# Designing a minibinder against Essential recombination function protein

The target is Essential recombination function protein: MAFDLSNYETVADRIQKFWKTWPQGRIITEIKLINETEVVVQASIYTDREDMRPASVDWAHETRGSSHINRASFLENCASSAIGRGLATLGLSTSKNRPSREEMIKATRESRNYIEEASEAAANKDLETLRTIYNTALKSQVDNDVLEAIKGLADSIKAN

The starting binder is: MSKIDQPFTEEDYKKLFKKILGFIAEKGIVLEKENWEKLQKIFDKMKEVVEKGQTFAVLEEAILKAAKKFDPELEEFLKEYFEELRQ

Here is the predicted structure of the unmutated complex.
């Protein structure tokens, strides 16, 4: 059977193209939440490692729904998804229907702020602040993945 | 019936690629061009094994030194991965 590069190269292609495009770039992944039932990973992507702030911040959330995926599989899938989404936000998708670089950077900065605020509130076990952040993000019409990440952080505090 | 002697397929490549990214996230390794180039050598060898229809045993021999050059803990992580295949 012929090797099908298109199926596995989505994230790998984006990562390889990233350093070709921005040789001084940086990718940081951070586990924002991990427990028996879910994981949240944030990817912060810098087009220049000397920048104080990333050009793209995105995240992924994996849960142990009806499938019995073990904890290591949650993390693996989540890390890959977070990097892929962050790179796609910078326009390193193989898709032909992508927003402009300016639109992508602007949307990413708004999403980054909510997740950073939610992560800090979760570290302080501040459920009221998490609820406020969720409602504000909902009114701002951020991507559903951002809303799910905030909800996952809140659910983690209630369950633990 | 040991999986170590079975072919390393495209599906196995995708799974191992994700495991390595998970390791990077778990250890908090910052990725920059220099250390990515070391990882790229590992991924290139993995692709070669898939393309040639070679086994996990051949893969193990091909990537452990490169993994050590990237991070000795990655080498240990991969040794555990391959040991599980020998069960």
């Amino acid at each position: 059977m012929a090797f099908d590069l298109s199926n596995y190269e989505t994230v790998a292609d984006r990562i390889q193209k990233f350093w070709k495009t921005w040789p001084q770039g940086r990718i940081i992944t951070e586990i924002k939440l991990i427990n028996e039932t879910e994981v949240v990973v944030q990817a912060s992507i810098y087009t220049d490692r000397e920048d104080m702030r990333p050009a793209s911040v995105d995240w992924a959330h994996e849960t142990r729904g009806s499938s019995h995926i073990n904890r290591a599989s949650f993390l693996e899938n989540c890390a890959s998804s977070a990097i892929g989404r962050g790179l796609a936000t910078l326009g390193l998708s193989t898709s032909k229907n992508r927003p402009s670089r300016e639109e992508m950077i602007k949307a990413t900065r708004e999403s980054r702020n909510y997740i950073e605020e939610a992560s800090e509130a979760a570290a302080n076990k501040d459920l009221e602040t998490l609820r406020t952040i969720y409602n504000t993000a909902l009114k701002s019409q951020v991507d559903n993945d951002v809303l799910e990440a905030i909800k996952g952080l809140a659910d983690s505090i209630k369950a633990n | 019936m040991s999986k170590i002697d079975q072919p390393f397929t495209e599906e196995d490549y995708k799974k191992l690629f994700k495991k390595i990214l998970g390791f990077i996230a778990e250890k908090g390794i910052v990725l920059e061009k220099e250390n990515w180039e070391k990882l790229q050598k590992i991924f290139d060898k993995m692709k070669e094994v898939v393309e040639k229809g070679q086994t996990f045993a051949v893969l193990e021999e091909a990537i452990l030194k490169a993994a050590k050059k990237f991070d000795p803990e990655l080498e240990e992580f991969l040794k555990e991965y391959f040991e599980e295949l020998r069960q």

All structures and binding outcomes here are computed predictions, and none has been tested by experiment.

## The first helix and its neighbors

The first variant, Y13M/I24E, ranks far lower than its parent, the starting design. In the parent's first helix, Y13 rests against target Y8 and I24 grazes target T29. The variant cannot be placed reliably on the target. Losing an aromatic pairing or putting a charge at a hydrophobic position could each be responsible.

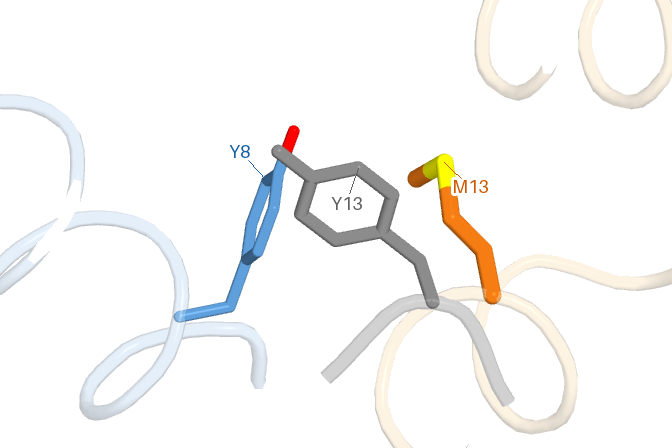
Y13M beside target Y8, with the old side chain in gray, the new one in orange and the target in blue. In every panel, a dashed line is a polar contact in that particular model; a bond that most other predictions lack is treated as absent in the text.

L21Q/V30R gives a large predicted loss. Binder L21 ordinarily lies against S80 and I83 on a target helix, while V30, in the binder's loop, meets R26 and I28 on a target strand. With both made polar, no dependable binding mode emerges. Lost hydrophobic packing is a likely cause, and the new arginine may also repel target R26.

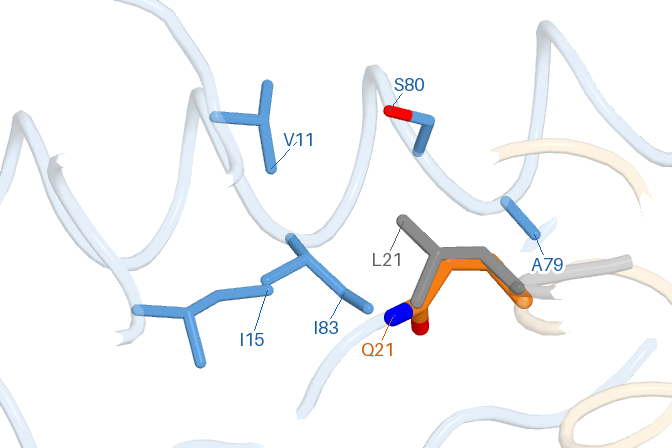
L21Q among target V11, I15, A79, S80 and I83.

E10I/A25H is predicted to bind much more weakly, and its position on the target is uncertain. In the parent, E10 contacts target F3, and A25 just reaches target T29, I31 and A79. Histidine may be too large for that space, although its effect cannot be separated from that of E10I.

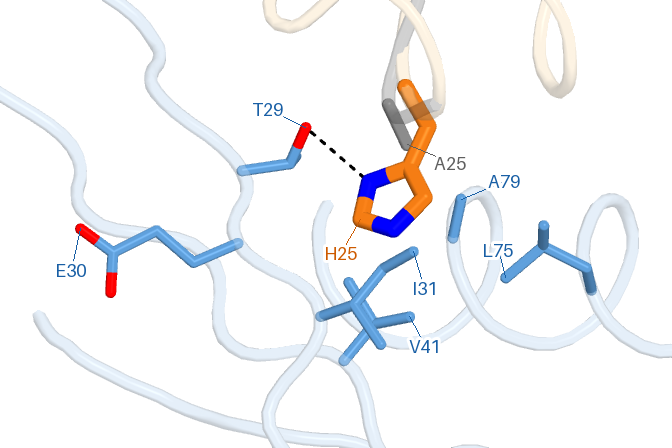
A25H near target T29, E30, I31, V41, L75 and A79.

With E26M/E51K, predicted affinity increases. Binder E26 lies against target I31, whereas M26 lightly brushes both I31 and L75. Position 51, in the binder's second helix, has no lasting target contact before or after. Methionine may suit the nonpolar surroundings better than a carboxylate, or the shift in overall charge may help. Both substitutions pass into the new parent.

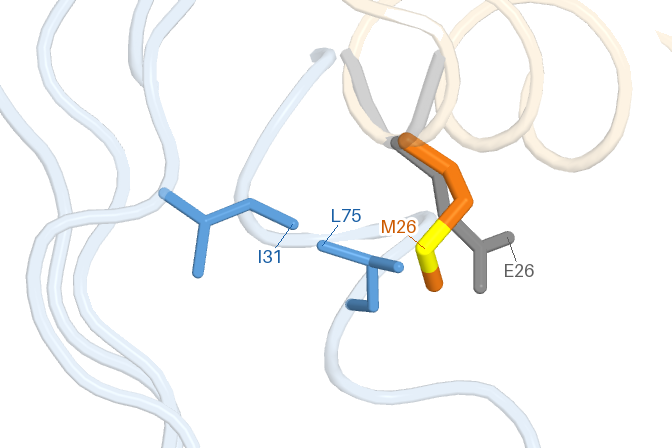
E26M beside target I31 and L75.

## The loop and the second helix

W36P, near the start of the second helix, brings a predicted gain. Tryptophan contacts target I15 and W19, while proline keeps only W19. New contacts form elsewhere: binder L21 reaches target I15, binder K33 trades target P23 for R49, and binder Q40 meets target Q16. Binder E32 and E34 lose their salt bridges to target R49.

Proline is often tolerated in the first turn of a helix, and removing the bulky indole may let the neighboring residues settle against the target. The parent now carries E26M/W36P/E51K.

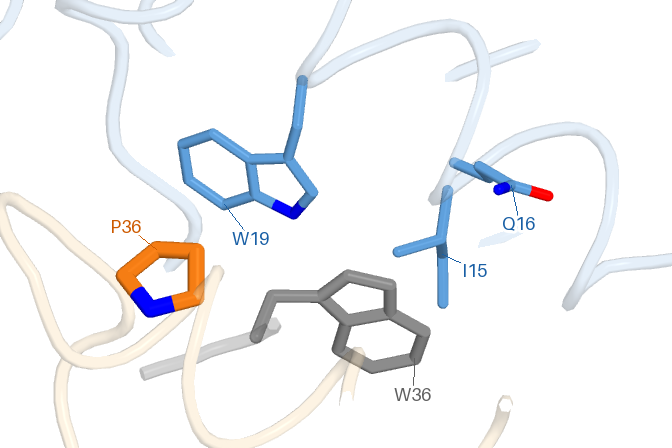
W36P next to target I15, Q16 and W19.

Y13F/V30E is predicted to destabilize the complex greatly. Binder Y13, which in this parent only skims target A12, gives way to a phenylalanine that meets it more fully. Binder E30 retains the contact with target I28 but loses the one that valine makes with R26. This casts suspicion on the loop substitution, though the pair alone cannot settle the matter.

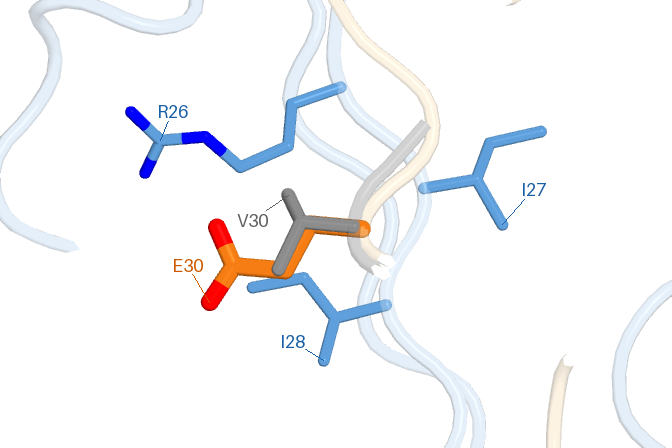
V30E alongside target R26, I27 and I28.

For V30E/Q40L, predicted affinity decreases sharply. Binder L40 touches target I15 as well as Q16, and binder M26 settles against target L75. Binder E30, however, again keeps target I28 and lets go of R26. The added hydrophobic contacts evidently do not make up for what the pair disrupts.

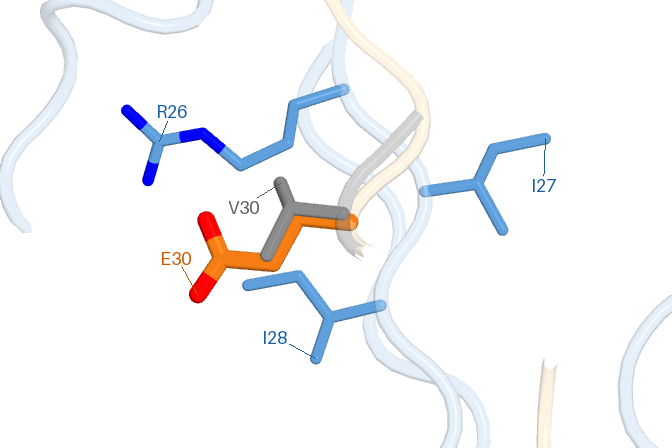
V30E with target R26, I27 and I28 nearby.

V30E alone ranks far below the parent, with no reliable bound arrangement. This substitution is therefore sufficient for a large predicted loss. A glutamate near target R26 might seem attractive, but valine probably serves by covering the nonpolar surface of target I28 and the hydrocarbon stem of the arginine, a task for which a carboxylate is poorly suited.

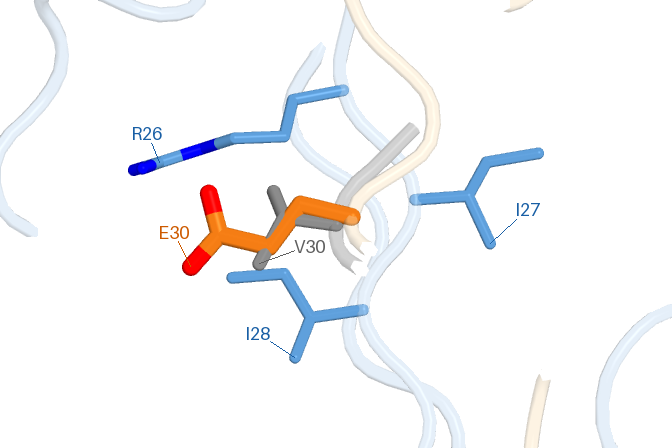
The V30E substitution and target R26, I27 and I28.

On its own, Q40L is predicted to bind more weakly. Both glutamine and leucine rest on target Q16, so the contacts do not explain the difference. One possibility is that an amide is the better neighbor for this polar target residue.

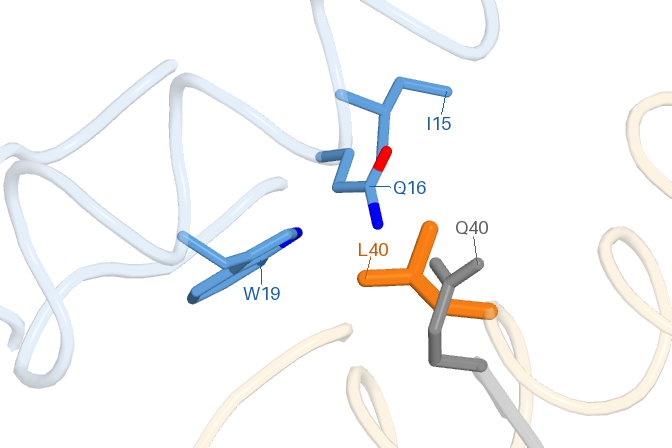
Q40L near target I15, Q16 and W19.

E32S produces a large predicted loss. In the parent's loop, E32 lies against target R26 and R49 and forms a salt bridge with R26. Serine has neither the charge nor the reach of glutamate, which plausibly explains why the variant finds no well-defined position on the target.

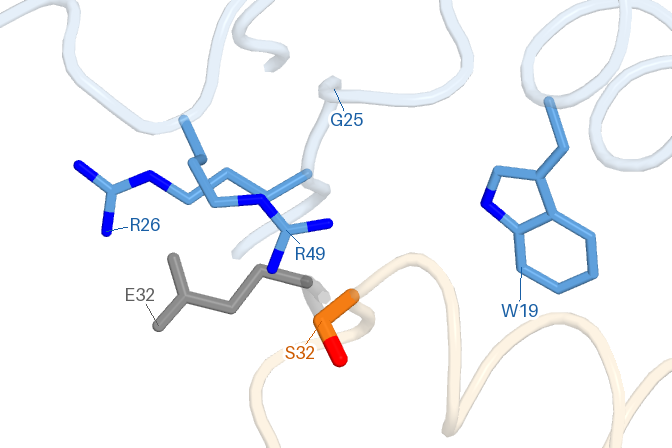
E32S among target W19, G25, R26 and R49.

## The loop and the edges of the interface

V30E/F77Y ranks much lower than the parent, and the complex cannot be modelled with confidence. Binder F77, in the fourth helix, makes no persistent target contact. Replacing binder V30, the partner of target R26 and I28, is enough to account for the outcome.

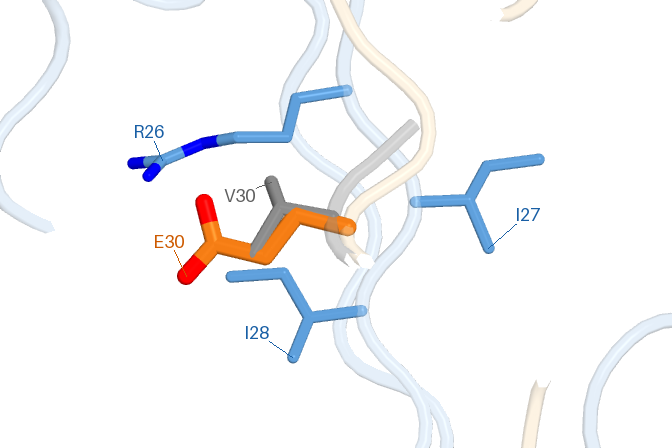
V30E shown with target R26, I27 and I28.

F77Y by itself leaves predicted affinity essentially unchanged. The tyrosine makes glancing contact with target E76, apparently too little to matter. This supports V30E as the cause of the preceding loss, and the parent keeps F77.

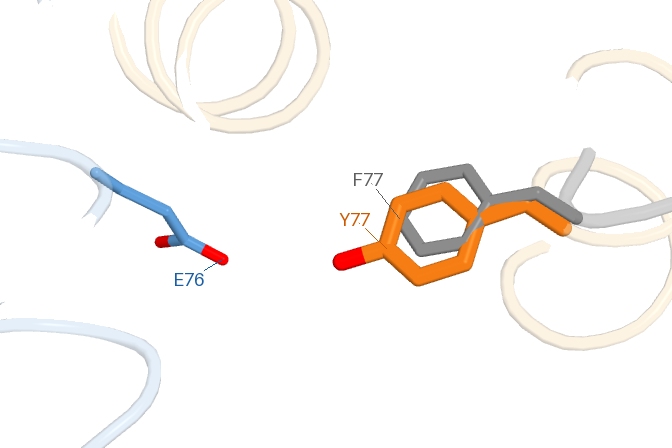
F77Y beside target E76.

E32D is predicted to destabilize the complex. Aspartate preserves the contacts with target R26 and R49, including the salt bridge to R26, but binder L21 loses its contact with target I15. The shorter side chain may force the binder to shift to maintain the charge pair. The loss is milder than with serine, suggesting that both charge and length matter.

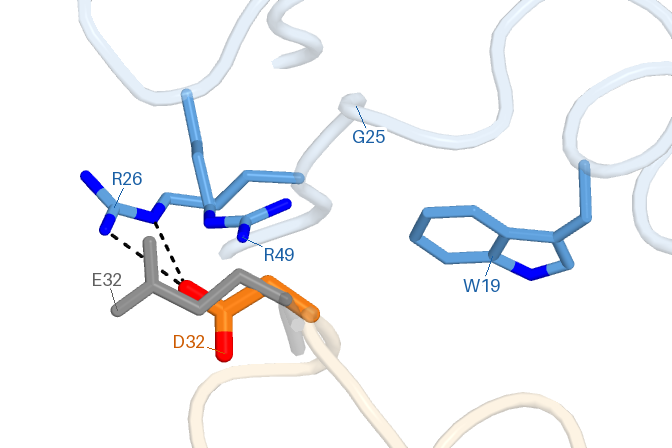
E32D with target W19, G25, R26 and R49.

Predicted affinity decreases steeply with E10Q/V30E, which has no trustworthy placement on the target. Binder E10 makes no regular target contact in this parent, so the likely cause is again the removal of valine from its site against target R26 and I28.

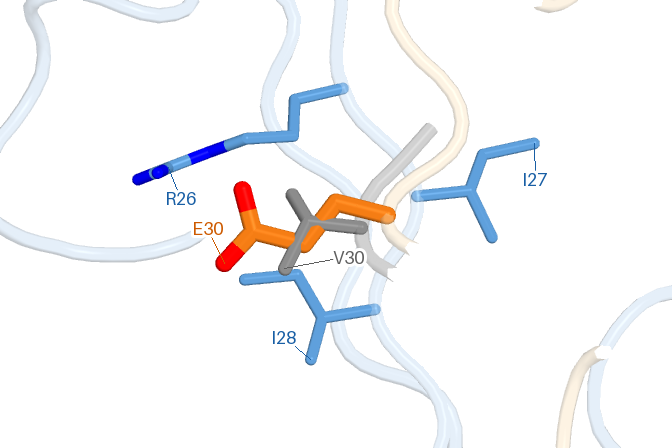
V30E next to target R26, I27 and I28.

E10Q/V49A ranks about level with the parent, and neither substitution is kept. Binder positions 10 and 49, in the first and second helices, form no stable contact with the target before or after, which probably explains their tolerance.

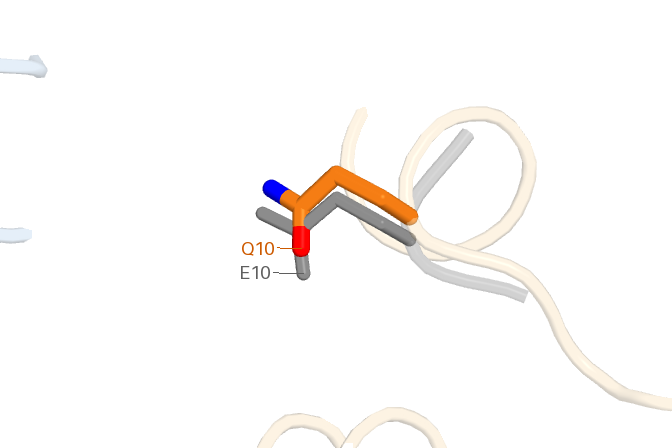
E10Q, with no target residue close enough to be drawn.

## The helix faces and the connecting loop

Q40V is predicted to bind far more weakly. Valine still touches target Q16, so the contacts offer no clear reason. Like leucine, it lacks the polar amide. It is also shorter and branched at the β carbon, a shape less favorable in helices, which may be why it fares worse.

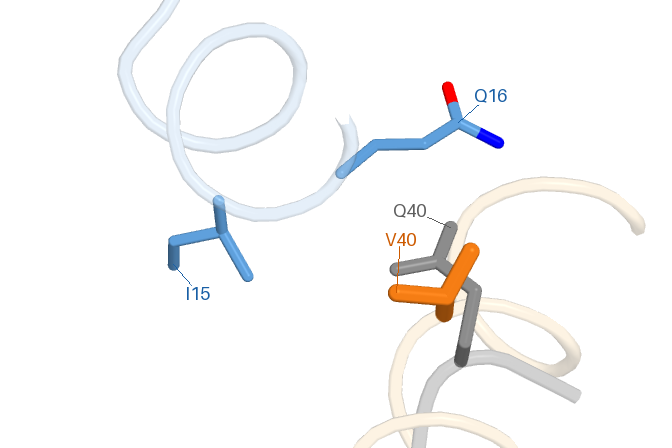
Q40V beside target I15 and Q16.

A25Y/K33Y incurs a large predicted loss and leaves the binding mode unresolved. Tyrosine may crowd target T29, I31 and A79, which binder A25 only grazes, while K33Y replaces a loop residue that leans on target R49. Both variants with a ring at position 25 fare poorly, but each has a second substitution, so crowding remains an inference.

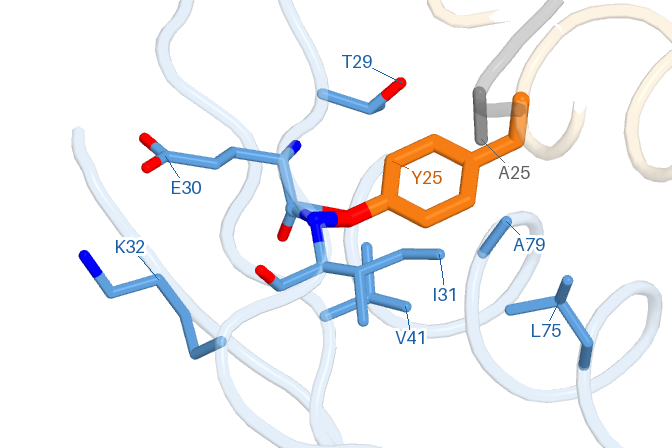
A25Y among target T29, E30, I31, K32, V41, L75 and A79.

## The whole interface

The best design carries E26M/W36P/E51K, ranks far higher than the start and has a confidently predicted interface.

Its sequence is: MSKIDQPFTEEDYKKLFKKILGFIAMKGIVLEKENPEKLQKIFDKMKEVVKKGQTFAVLEEAILKAAKKFDPELEEFLKEYFEELRQ

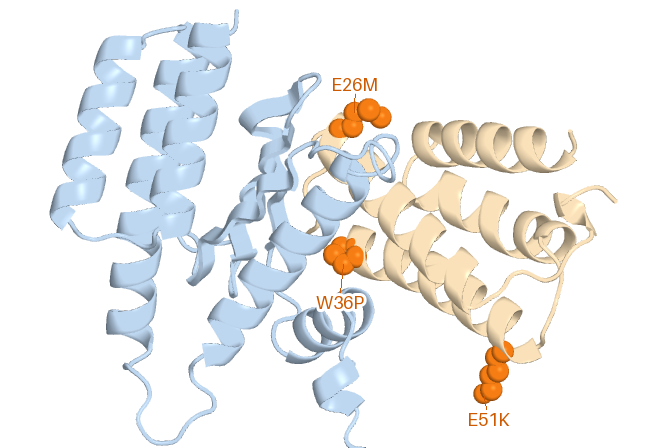
The final complex, with the target in pale blue, the binder in pale orange and the E26M, W36P and E51K side chains as orange spheres.

The predictions favor a first helix that combines hydrophobic and charged contacts. Binder F17 covers target V11 and A12, and binder L21 fits against target I15, S80 and I83. Binder K18 and K19 both contact target E76, with K19 forming a salt bridge to it and K18 a hydrogen bond to target N77. The roles of F17, K18 and K19 rest on the modelled structure alone, as does the salt bridge from binder K47 to target D13.

In the loop, the predictions favor a compact nonpolar residue at position 30 against target R26 and I28, and a glutamate at 32 that reaches target R26 and R49. Between them, binder L31 touches target W19 and makes a backbone hydrogen bond with target I27. In the second helix, proline is preferred to tryptophan at 36, beside target W19, and glutamine is preferred at 40, beside target Q16. Binder M26 and K51 are supported only as a pair.

For predicted affinity, the substitutions to avoid are glutamate at binder position 30, a shorter side chain at 32, especially an uncharged one, and leucine or valine at 40. Paired substitutions also argue, less firmly, against arginine at 30, a polar residue at 21 and a bulky ring at 25.